Designing a nanobody against a Roseateles plasmid stabilization protein

The target is a plasmid stabilization protein from Roseateles, or possibly one domain of it.

Target sequence: MKVCLHVEAQSDLLSIRKYIAARNQRRASSFVRELLDKIEGLAQMGDSFPVIARYARSGLRRRIHGNYQIIYRVFEEENTVDVLYVLHTSRDNVAFLAAWE

Starting nanobody, numbered sequentially along the chain: QVQLVESGGGVVQPGRSLRLSCAASGFTFSNYYEGWYRQAPGKQRELVASIRSSDGSTNYADSVKGRFTISRDNSKNTMYLQMNSLKPEDTAVYYCAKSVIPLSDTDADYWGQGTQVTVSS

The predicted pose of the binder on its target:
């Protein structure tokens, strides 16, 4: 199964790298690598993490790493795991994710 | 685990050609960037050539345009760098790299261990 990182998730990762790098460039690189390892692992573990109840019709799930949540779904017809966003866990996502209801 | 393994380096005379290969395993992203970097002794690592997986678009450093060609074989999960008309200034350790974020001049998400290319008479 392949991991498809949507453009929004790619942009989120870039923003996370820039945010951390302002304080510690080595930690920015290592943390983004940790996130990417967790994201890549979804190719084998896509069903292992909770469905988000509010978005269950769309099949949205999340995997937590540090203060960030990886928002994804398994798209069985394409044999892909679609990673849609990588968001800070304190963020109120209701309006942001409304299209997935 | 992502692993990138370069091969095809060696010692050649000026004007000759080499083809570098980068075999990848454990990399399951369908939408990514990949490329070749090189680092000469005492120099900063530099991006030589890149290719985007989504549309196959390529970019080259000015110093290698017209001489180097990047390509990939999706069935083998292998990226290539064809290096023609080699010059002594192309002498460096060549690294393959992959990234889910656009490649910078000096940085990528995943790196190989490098293969030496030496161009000398």
């Amino acid at each position: 199964m392949k991991v498809c990182l949507h453009v929004e998730a790619q942009s989120d990762l870039l923003s996370i790298r820039k945010y951390i790098a302002a304080r510690n460039q080595r930690r920015a690189s290592s943390f983004v690598r940790e996130l990417l390892d967790k994201i890549e692992g979804l190719a084998q573990m896509g069903d292992s993490f909770p469905v988000i109840a509010r978005y269950a019709r769309s099949g949205l799930r999340r995997r937590i790493h540090g203060n960030y949540q990886i928002i994804y779904r398994v798209f069985e017809e394409e044999n892909t795991v679609d990673v849609l966003y990588v968001l800070h866990t304190s963020r109120d996502n209701v309006a942001f994710l409304a299209a997935w209801e | 685990q992502v692993q990138l393994v370069e091969s095809g380096g060696g010692v050649v005379q000026p004007g000759r050609s080499l083809r570098l290969s980068c075999a990848a395993s454990g990399f399951t992203f369908s939408n990514y960037y990949e490329g070749w970097y090189r680092q000469a002794p005492g120099k900063q690592r530099e991006l030589v050539a890149s290719i985007r997986s989504s549309d196959g678009s390529t970019n080259y450093a000015d110093s290698v345009k017209g001489r180097f060609t990047i390509s990939r074989d999706n069935s083998k999960n292998t990226m290539y760098l064809q290096m023609n008309s080699l010059k002594p200034e192309d002498t460096a350790v060549y690294y393959c790299a992959k990234s889910v974020i656009p490649l910078s001049d000096t940085d990528a998400d995943y790196w190989g261990q490098g293969t030496q290319v030496t161009v000398s008479s």

All structures and changes in binding described here come from a computer model, and none has been measured in the lab.

The first mutant makes two edits to the starting nanobody, F29Y in CDR1 and Y110L in CDR3. The binder's F29 sits among the target's V3, L5, L36, I39 and E40, while its Y110 lies against R33 and L36 on a target helix. The pair comes out behind in the prediction, so the starting design remains the template, the best design so far and the base for the next edit. The model finds no reliable placement for the mutant. A hydroxyl in a greasy pocket or the loss of a ring at 110 could be responsible.

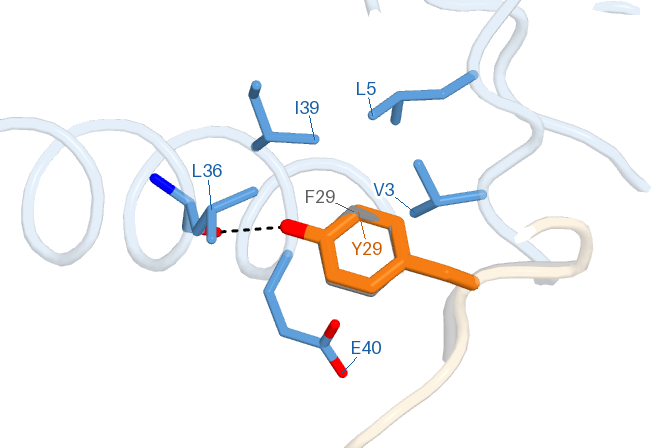
F29Y among the target's V3, L5, L36, I39 and E40, with the old side chain in gray, the new one in orange and target residues in blue. Throughout, dashed lines are the polar contacts of just the one model drawn; the text counts only contacts that most of the models share.

F27R replaces a CDR1 phenylalanine that only grazes the target's E40. By the model, this mutant is less likely to bind. Its position on the target is uncertain, so there is no evidence of a salt bridge to E40. An aromatic residue here often supports the fold of CDR1, and arginine may fail to do that job.

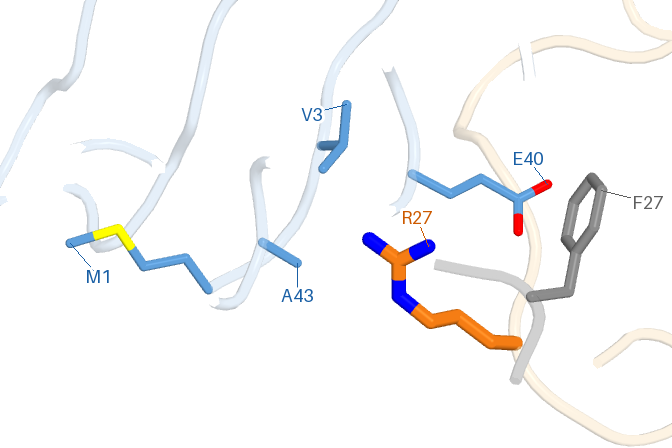
F27R with the target's M1, V3, E40 and A43.

N31Y puts a large aromatic ring in place of a CDR1 asparagine that lightly brushes the target's V3, L5 and Q10. The edit is predicted to be harmful. No dependable complex emerges, and one possible reason is that tyrosine needs more room than the loop has beside the target's strand.

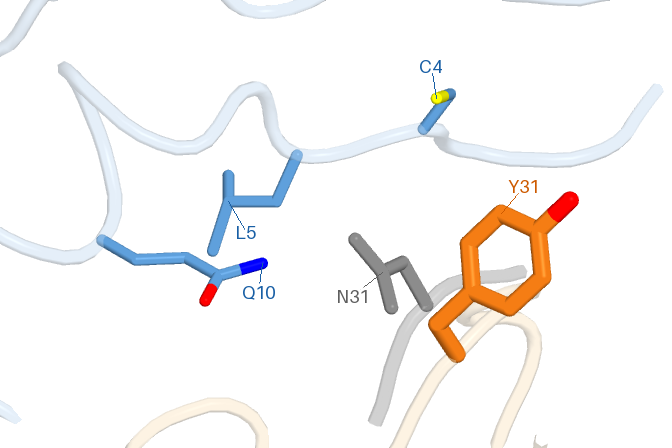
N31Y beside the target's C4, L5 and Q10.

S30R and N31L change two neighbors in CDR1. The binder's S30 hydrogen bonds to the backbone of the target's V3 through both its own backbone and its hydroxyl, and N31 skims the target's V3, L5 and Q10. The prediction puts this mutant behind the template, with no clear docking arrangement. Arginine would bring a positive charge near the target's K2, and leucine removes a small polar group, but their effects cannot be separated.

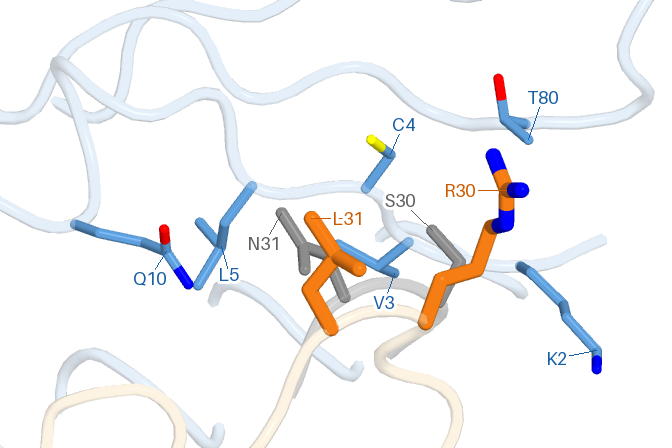
S30R and N31L with the target's K2, V3, C4, L5, Q10 and T80.

The next mutant pairs F29Y with V100N. F29 fills the space between the target's strand (V3, L5) and helix (L36, I39, E40). V100, in CDR3, rests on the target's L5 and L36 and makes a backbone hydrogen bond to its Q10. The model rates the mutant less likely to bind and cannot place it with confidence. Both edits put polar groups against the same hydrophobic patch, where they would probably shed water without finding good partners.

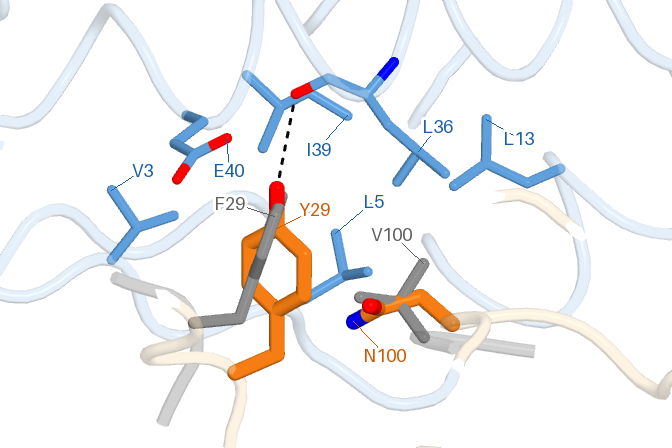
F29Y and V100N with the target's V3, L5, L13, L36, I39 and E40.

I101R alters a CDR3 isoleucine that leans on L13, L14 and R17 of a target helix. It comes out behind in the prediction. The modelled complex is too uncertain to read contacts from, though a positive charge seems a poor match for two leucines and another arginine.

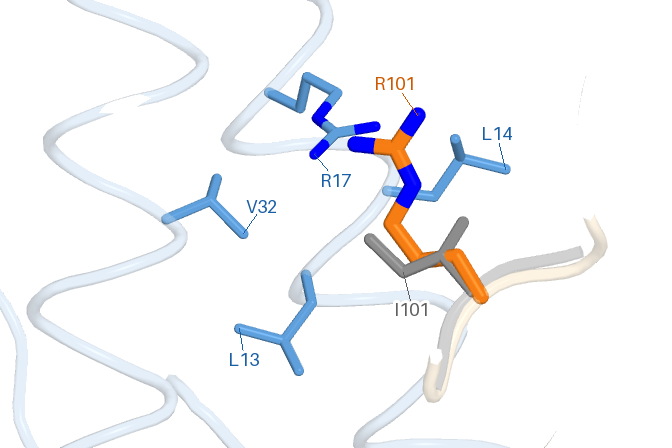
I101R laid onto the template's pose, with the target's L13, L14, R17 and V32.

G26F adds a ring at the start of CDR1, where glycine has only a glancing contact with the target's E40. The edit is predicted to be harmless but brings no gain, and the template keeps its glycine. Phenylalanine makes the same faint contact, which suggests that this position lies at the rim with little to grip.

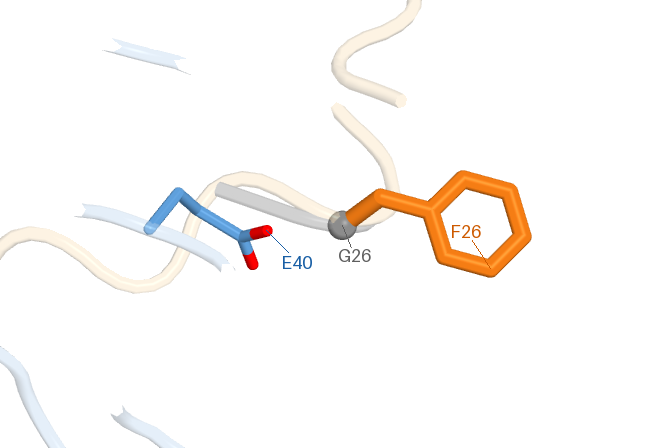
G26F near the target's E40.

F29E and D109S come together in one mutant. F29 occupies the pocket lined by the target's V3, L5, L36, I39 and E40, while D109 in CDR3 forms a salt bridge with the target's R17 and touches its L36. The combination is predicted to be harmful, and the model settles on no binding mode. Burying a carboxylate among hydrophobic residues and next to E40 is a plausible cause, although removing the charge at 109 may contribute.

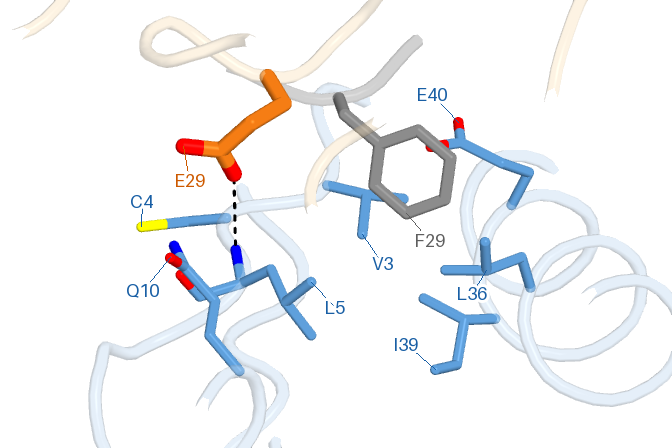
F29E with the target's V3, C4, L5, Q10, L36, I39 and E40.

N31E gives the binder a longer, negatively charged side chain where asparagine just reaches the target's V3, L5 and Q10. This mutant falls behind in the prediction. With no trustworthy structure of the complex, it is unclear whether charge or length matters more.

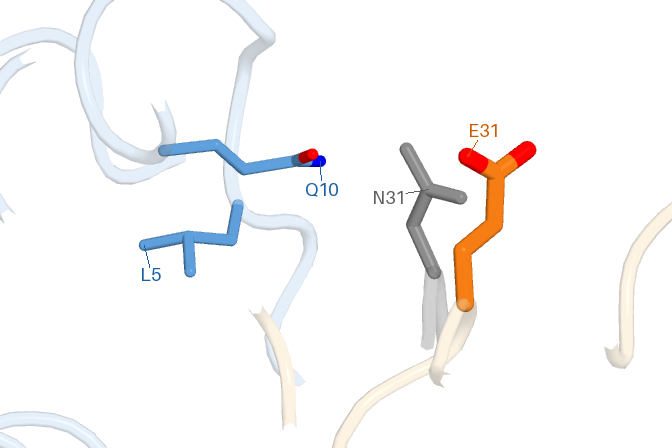
N31E beside the target's L5 and Q10.

N31Q keeps the amide of that asparagine, with its faint contacts to the target's V3, L5 and Q10, and extends it by one carbon. The mutant is less likely to bind, by the model, and again has no firm placement. Since aromatic, acidic and neutral replacements all lose, charge alone cannot be the explanation. The short asparagine may fit a tight space or help shape CDR1.

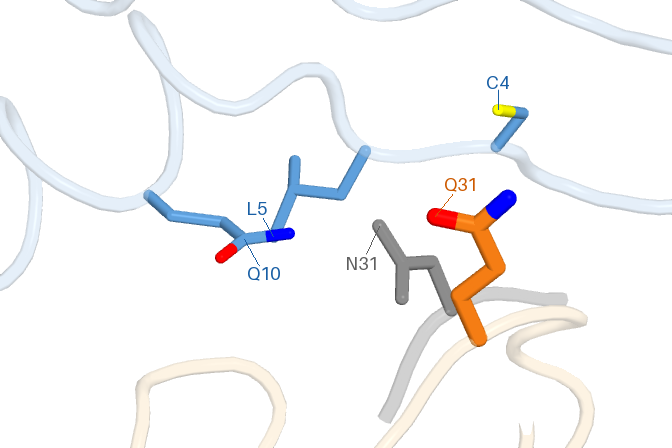
N31Q beside the target's C4, L5 and Q10.

S30V and I101L edit both contacting loops. S30 holds the backbone of the target's V3 with its own backbone and hydroxyl, and I101 lies on the target's L13, L14 and R17. The pair comes out ahead in the prediction and becomes the template. V30 keeps the backbone bond and trades the hydroxyl bond for contact with the target's K2 and C4, while L101 settles against the target's Q10, L13 and L14. Elsewhere, F29 loses touch with the target's L5, and the salt bridge from D109 to the target's R17 disappears. Valine's preference for strands may suit the backbone pairing, and leucine may fit the helix better, but neither edit can be credited alone.

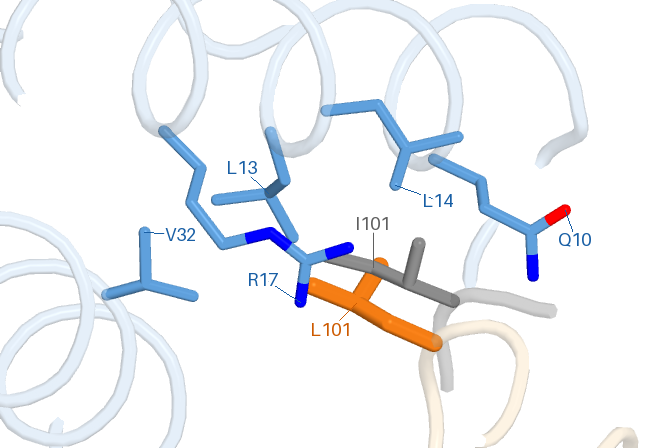
I101L with the target's Q10, L13, L14, R17 and V32.

On this template, T28Y is combined with L101E. T28 in CDR1 pairs its backbone with that of the target's V3 and hydrogen bonds to its E40, and L101 covers the target's Q10, L13 and L14. The model judges the mutant less likely to bind, and neither edit is kept. Y28 retains the V3 pairing, bonds to the target's E40 through its backbone and Q44 through its side chain, and lies along E40, A43 and Q44. E101 and D109 both form salt bridges with the target's R17, and F29 gains contact with its L5 and L36, but V100 loses the backbone bond to its Q10. The added contacts may not repay the loss of leucine's hydrophobic fit, though tyrosine could share the blame.

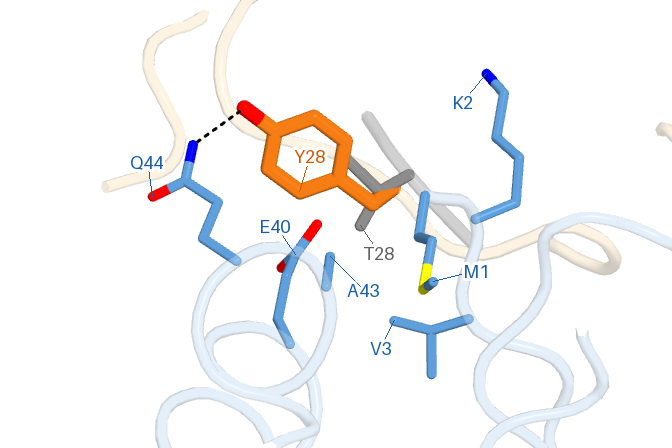
T28Y with the target's M1, K2, V3, E40, A43 and Q44.

T28H changes only that threonine, which bonds to the target's V3 backbone and to its E40. The mutant comes out far ahead in the prediction and is the new template. H28 preserves the backbone pairing, hydrogen bonds to E40 through both backbone and side chain, and rests against the target's E40 and A43. The imidazole probably suits this spot because it offers a flat surface to the helix along with a hydrogen bond donor for the glutamate.

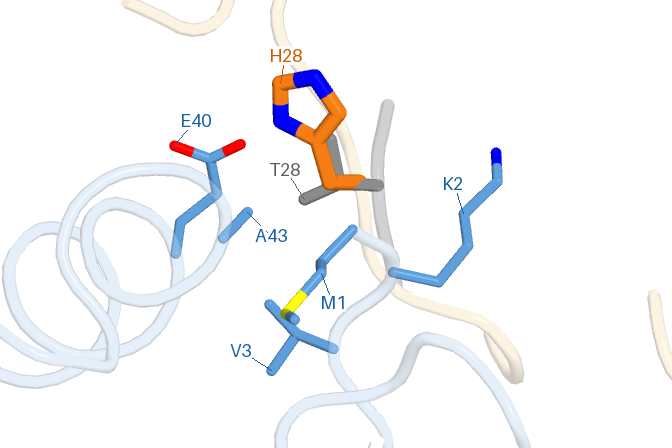
T28H with the target's M1, K2, V3, E40 and A43.

Y33Q replaces a CDR1 tyrosine that has no lasting contact with the target. The edit is predicted to be helpful and is carried forward. Q33 has no lasting contact either, but the binder's V30 now reaches the target's V3 and its P102 meets the target's L14, while V100 comes away from the target's L36. The effect seems indirect, perhaps through a change in how the two loops sit.

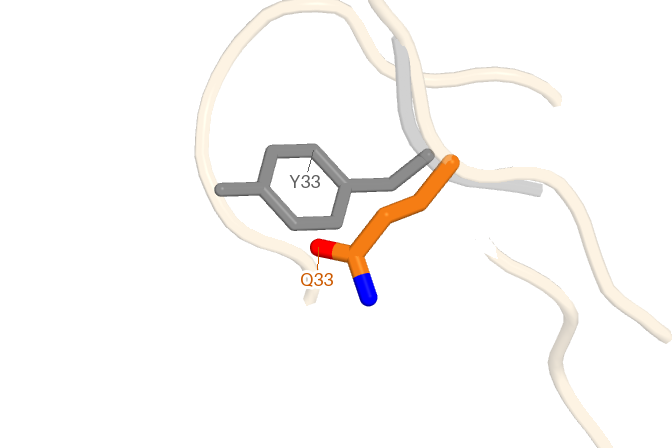
Y33Q on the binder, with no target residue close enough to be drawn.

H28V puts a small hydrophobic side chain in place of the histidine, which pairs with the target's V3 backbone, bonds to its E40 and lies on E40 and A43. By the model, binding becomes less likely. V28 keeps the pairing and touches the target's V3, E40 and A43, but makes no hydrogen bond to E40. F29 regains the target's L5 and V100 its L36, while Y110 loses a hydrogen bond that it makes to the target's D37 in the template. Extra hydrophobic contact apparently does not replace these polar links.

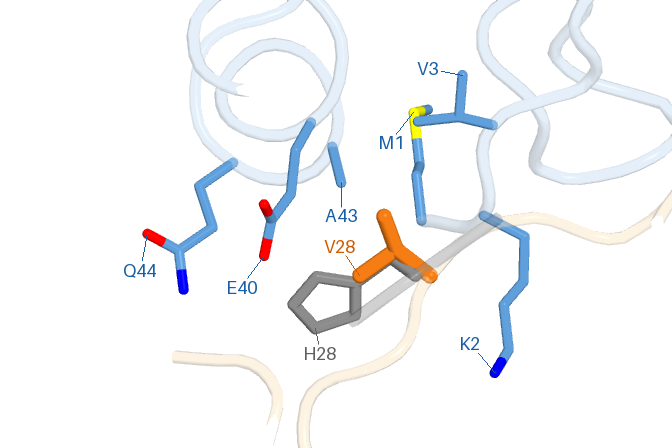
H28V with the target's M1, K2, V3, E40, A43 and Q44.

H28T restores the original threonine where histidine engages the target's V3, E40 and A43. The reversal is predicted to be harmful. T28 still pairs with V3, touches E40 and A43, and bonds to E40 through its side chain, but the backbone bond to E40 is missing. This suggests that histidine also helps position the binder's main chain.

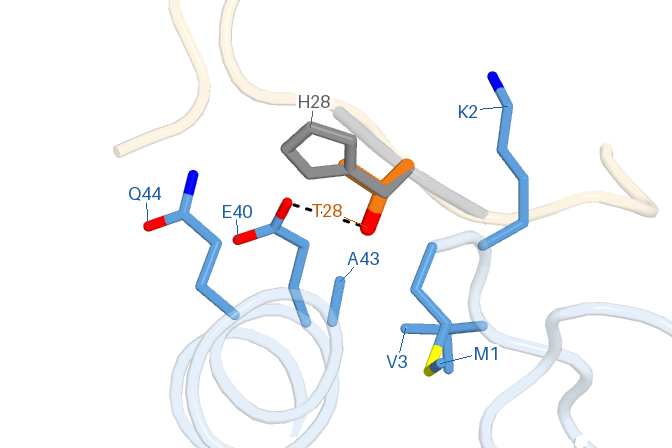
H28T with the target's M1, K2, V3, E40, A43 and Q44.

H28M swaps the same ring, seated on the target's E40 and A43, for a flexible nonpolar chain. It trails the template in the prediction, so histidine stays. M28 keeps those contacts and the backbone bonds to the target's V3 and E40, but has no side chain bond to E40. F29 picks up the target's L5, N31 bonds to that residue's backbone, and V100 meets the target's L36, while V30 loses its side chain contact with the target's V3 and Y110 its bond to D37. Of the residues tried at 28, only histidine bonds to E40 through both backbone and side chain, which may explain its advantage.

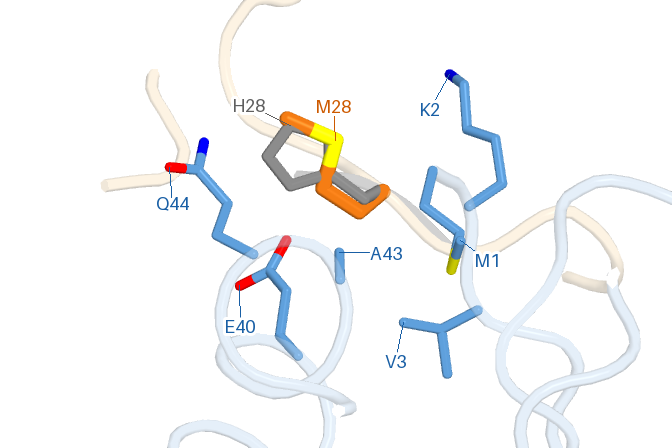
H28M with the target's M1, K2, V3, E40, A43 and Q44.

V100T and D109V both fall in CDR3, where V100 sits on the target's L5 and D109 on its L36. This mutant comes out far behind in the prediction. V109 still contacts L36, but T100 only skims the target's L5, Q10 and L36. Exchanging a methyl group for a hydroxyl may loosen the hydrophobic center of the interface, and valine at 109 may reshape the loop. The small change in contacts does not fully explain so large a drop.

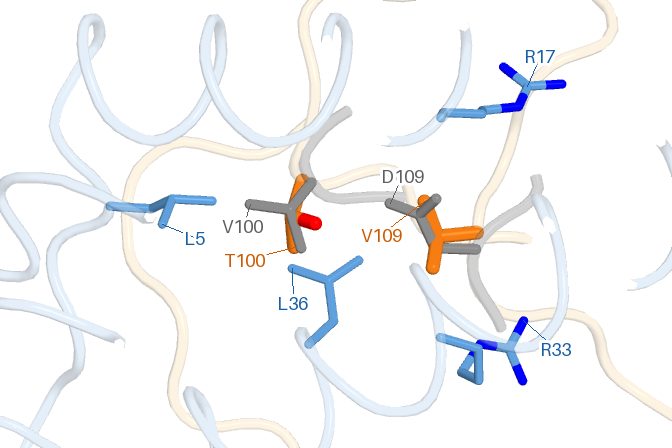
D109V and V100T with the target's L5, R17, R33 and L36.

G26P puts a rigid proline in place of the glycine that brushes the target's E40. The prediction is essentially unchanged, and the edit is not kept. Like phenylalanine, proline hardly reaches E40, consistent with a tolerant position at the edge of the site.

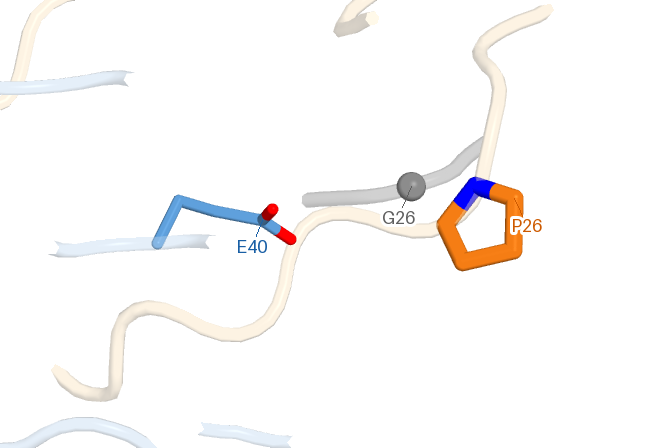
G26P near the target's E40.

The best design overall carries T28H, S30V, Y33Q and I101L. By the model it is far more likely to bind than the starting nanobody, and its interface is predicted with confidence.

Final sequence: QVQLVESGGGVVQPGRSLRLSCAASGFHFVNYQEGWYRQAPGKQRELVASIRSSDGSTNYADSVKGRFTISRDNSKNTMYLQMNSLKPEDTAVYYCAKSVLPLSDTDADYWGQGTQVTVSS

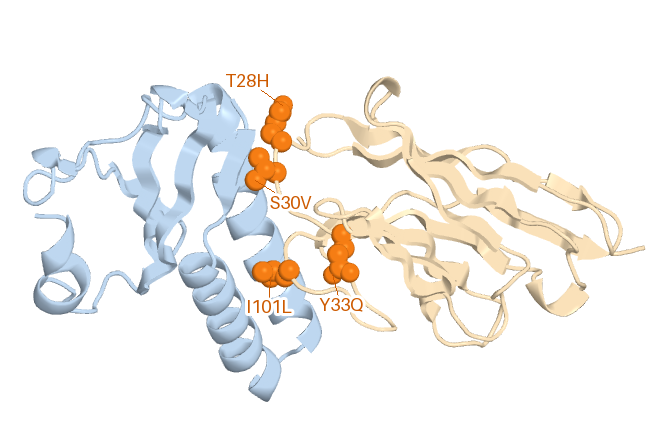
The whole final complex, with the target in pale blue, the binder in pale orange and the side chains that differ from the start as orange spheres.

The predictions favor a binder whose CDR1 pairs with the target's strand at V3, using the backbone of positions 28 and 30. Histidine does best at 28, where it holds the target's E40 and covers A43. Phenylalanine at 29 fills the pocket formed by the target's V3, I39 and E40, and valine at 30 lies along its K2, V3 and C4. In CDR3, the nonpolar V100, L101 and P102 cover the target's L5, Q10, L13 and L14, while D109 and Y110 meet the target helix bearing R33, L36 and D37. The support for V30 and L101 is joint, and positions 29, 100, 109 and 110 are changed only in double mutants, so their individual needs are less certain.

Around this core, the predictions favor keeping the binder's F27 and N31, prefer glutamine to tyrosine at 33, and are indifferent to the edits tried at 26. They disfavor larger side chains at 31 and every mutant that puts a polar or charged group at 29, 100 or 101. A salt bridge to the target's R17 appears dispensable, whereas backbone pairing at its V3, hydrogen bonds to its E40 and nonpolar cover for its leucines are the features to preserve.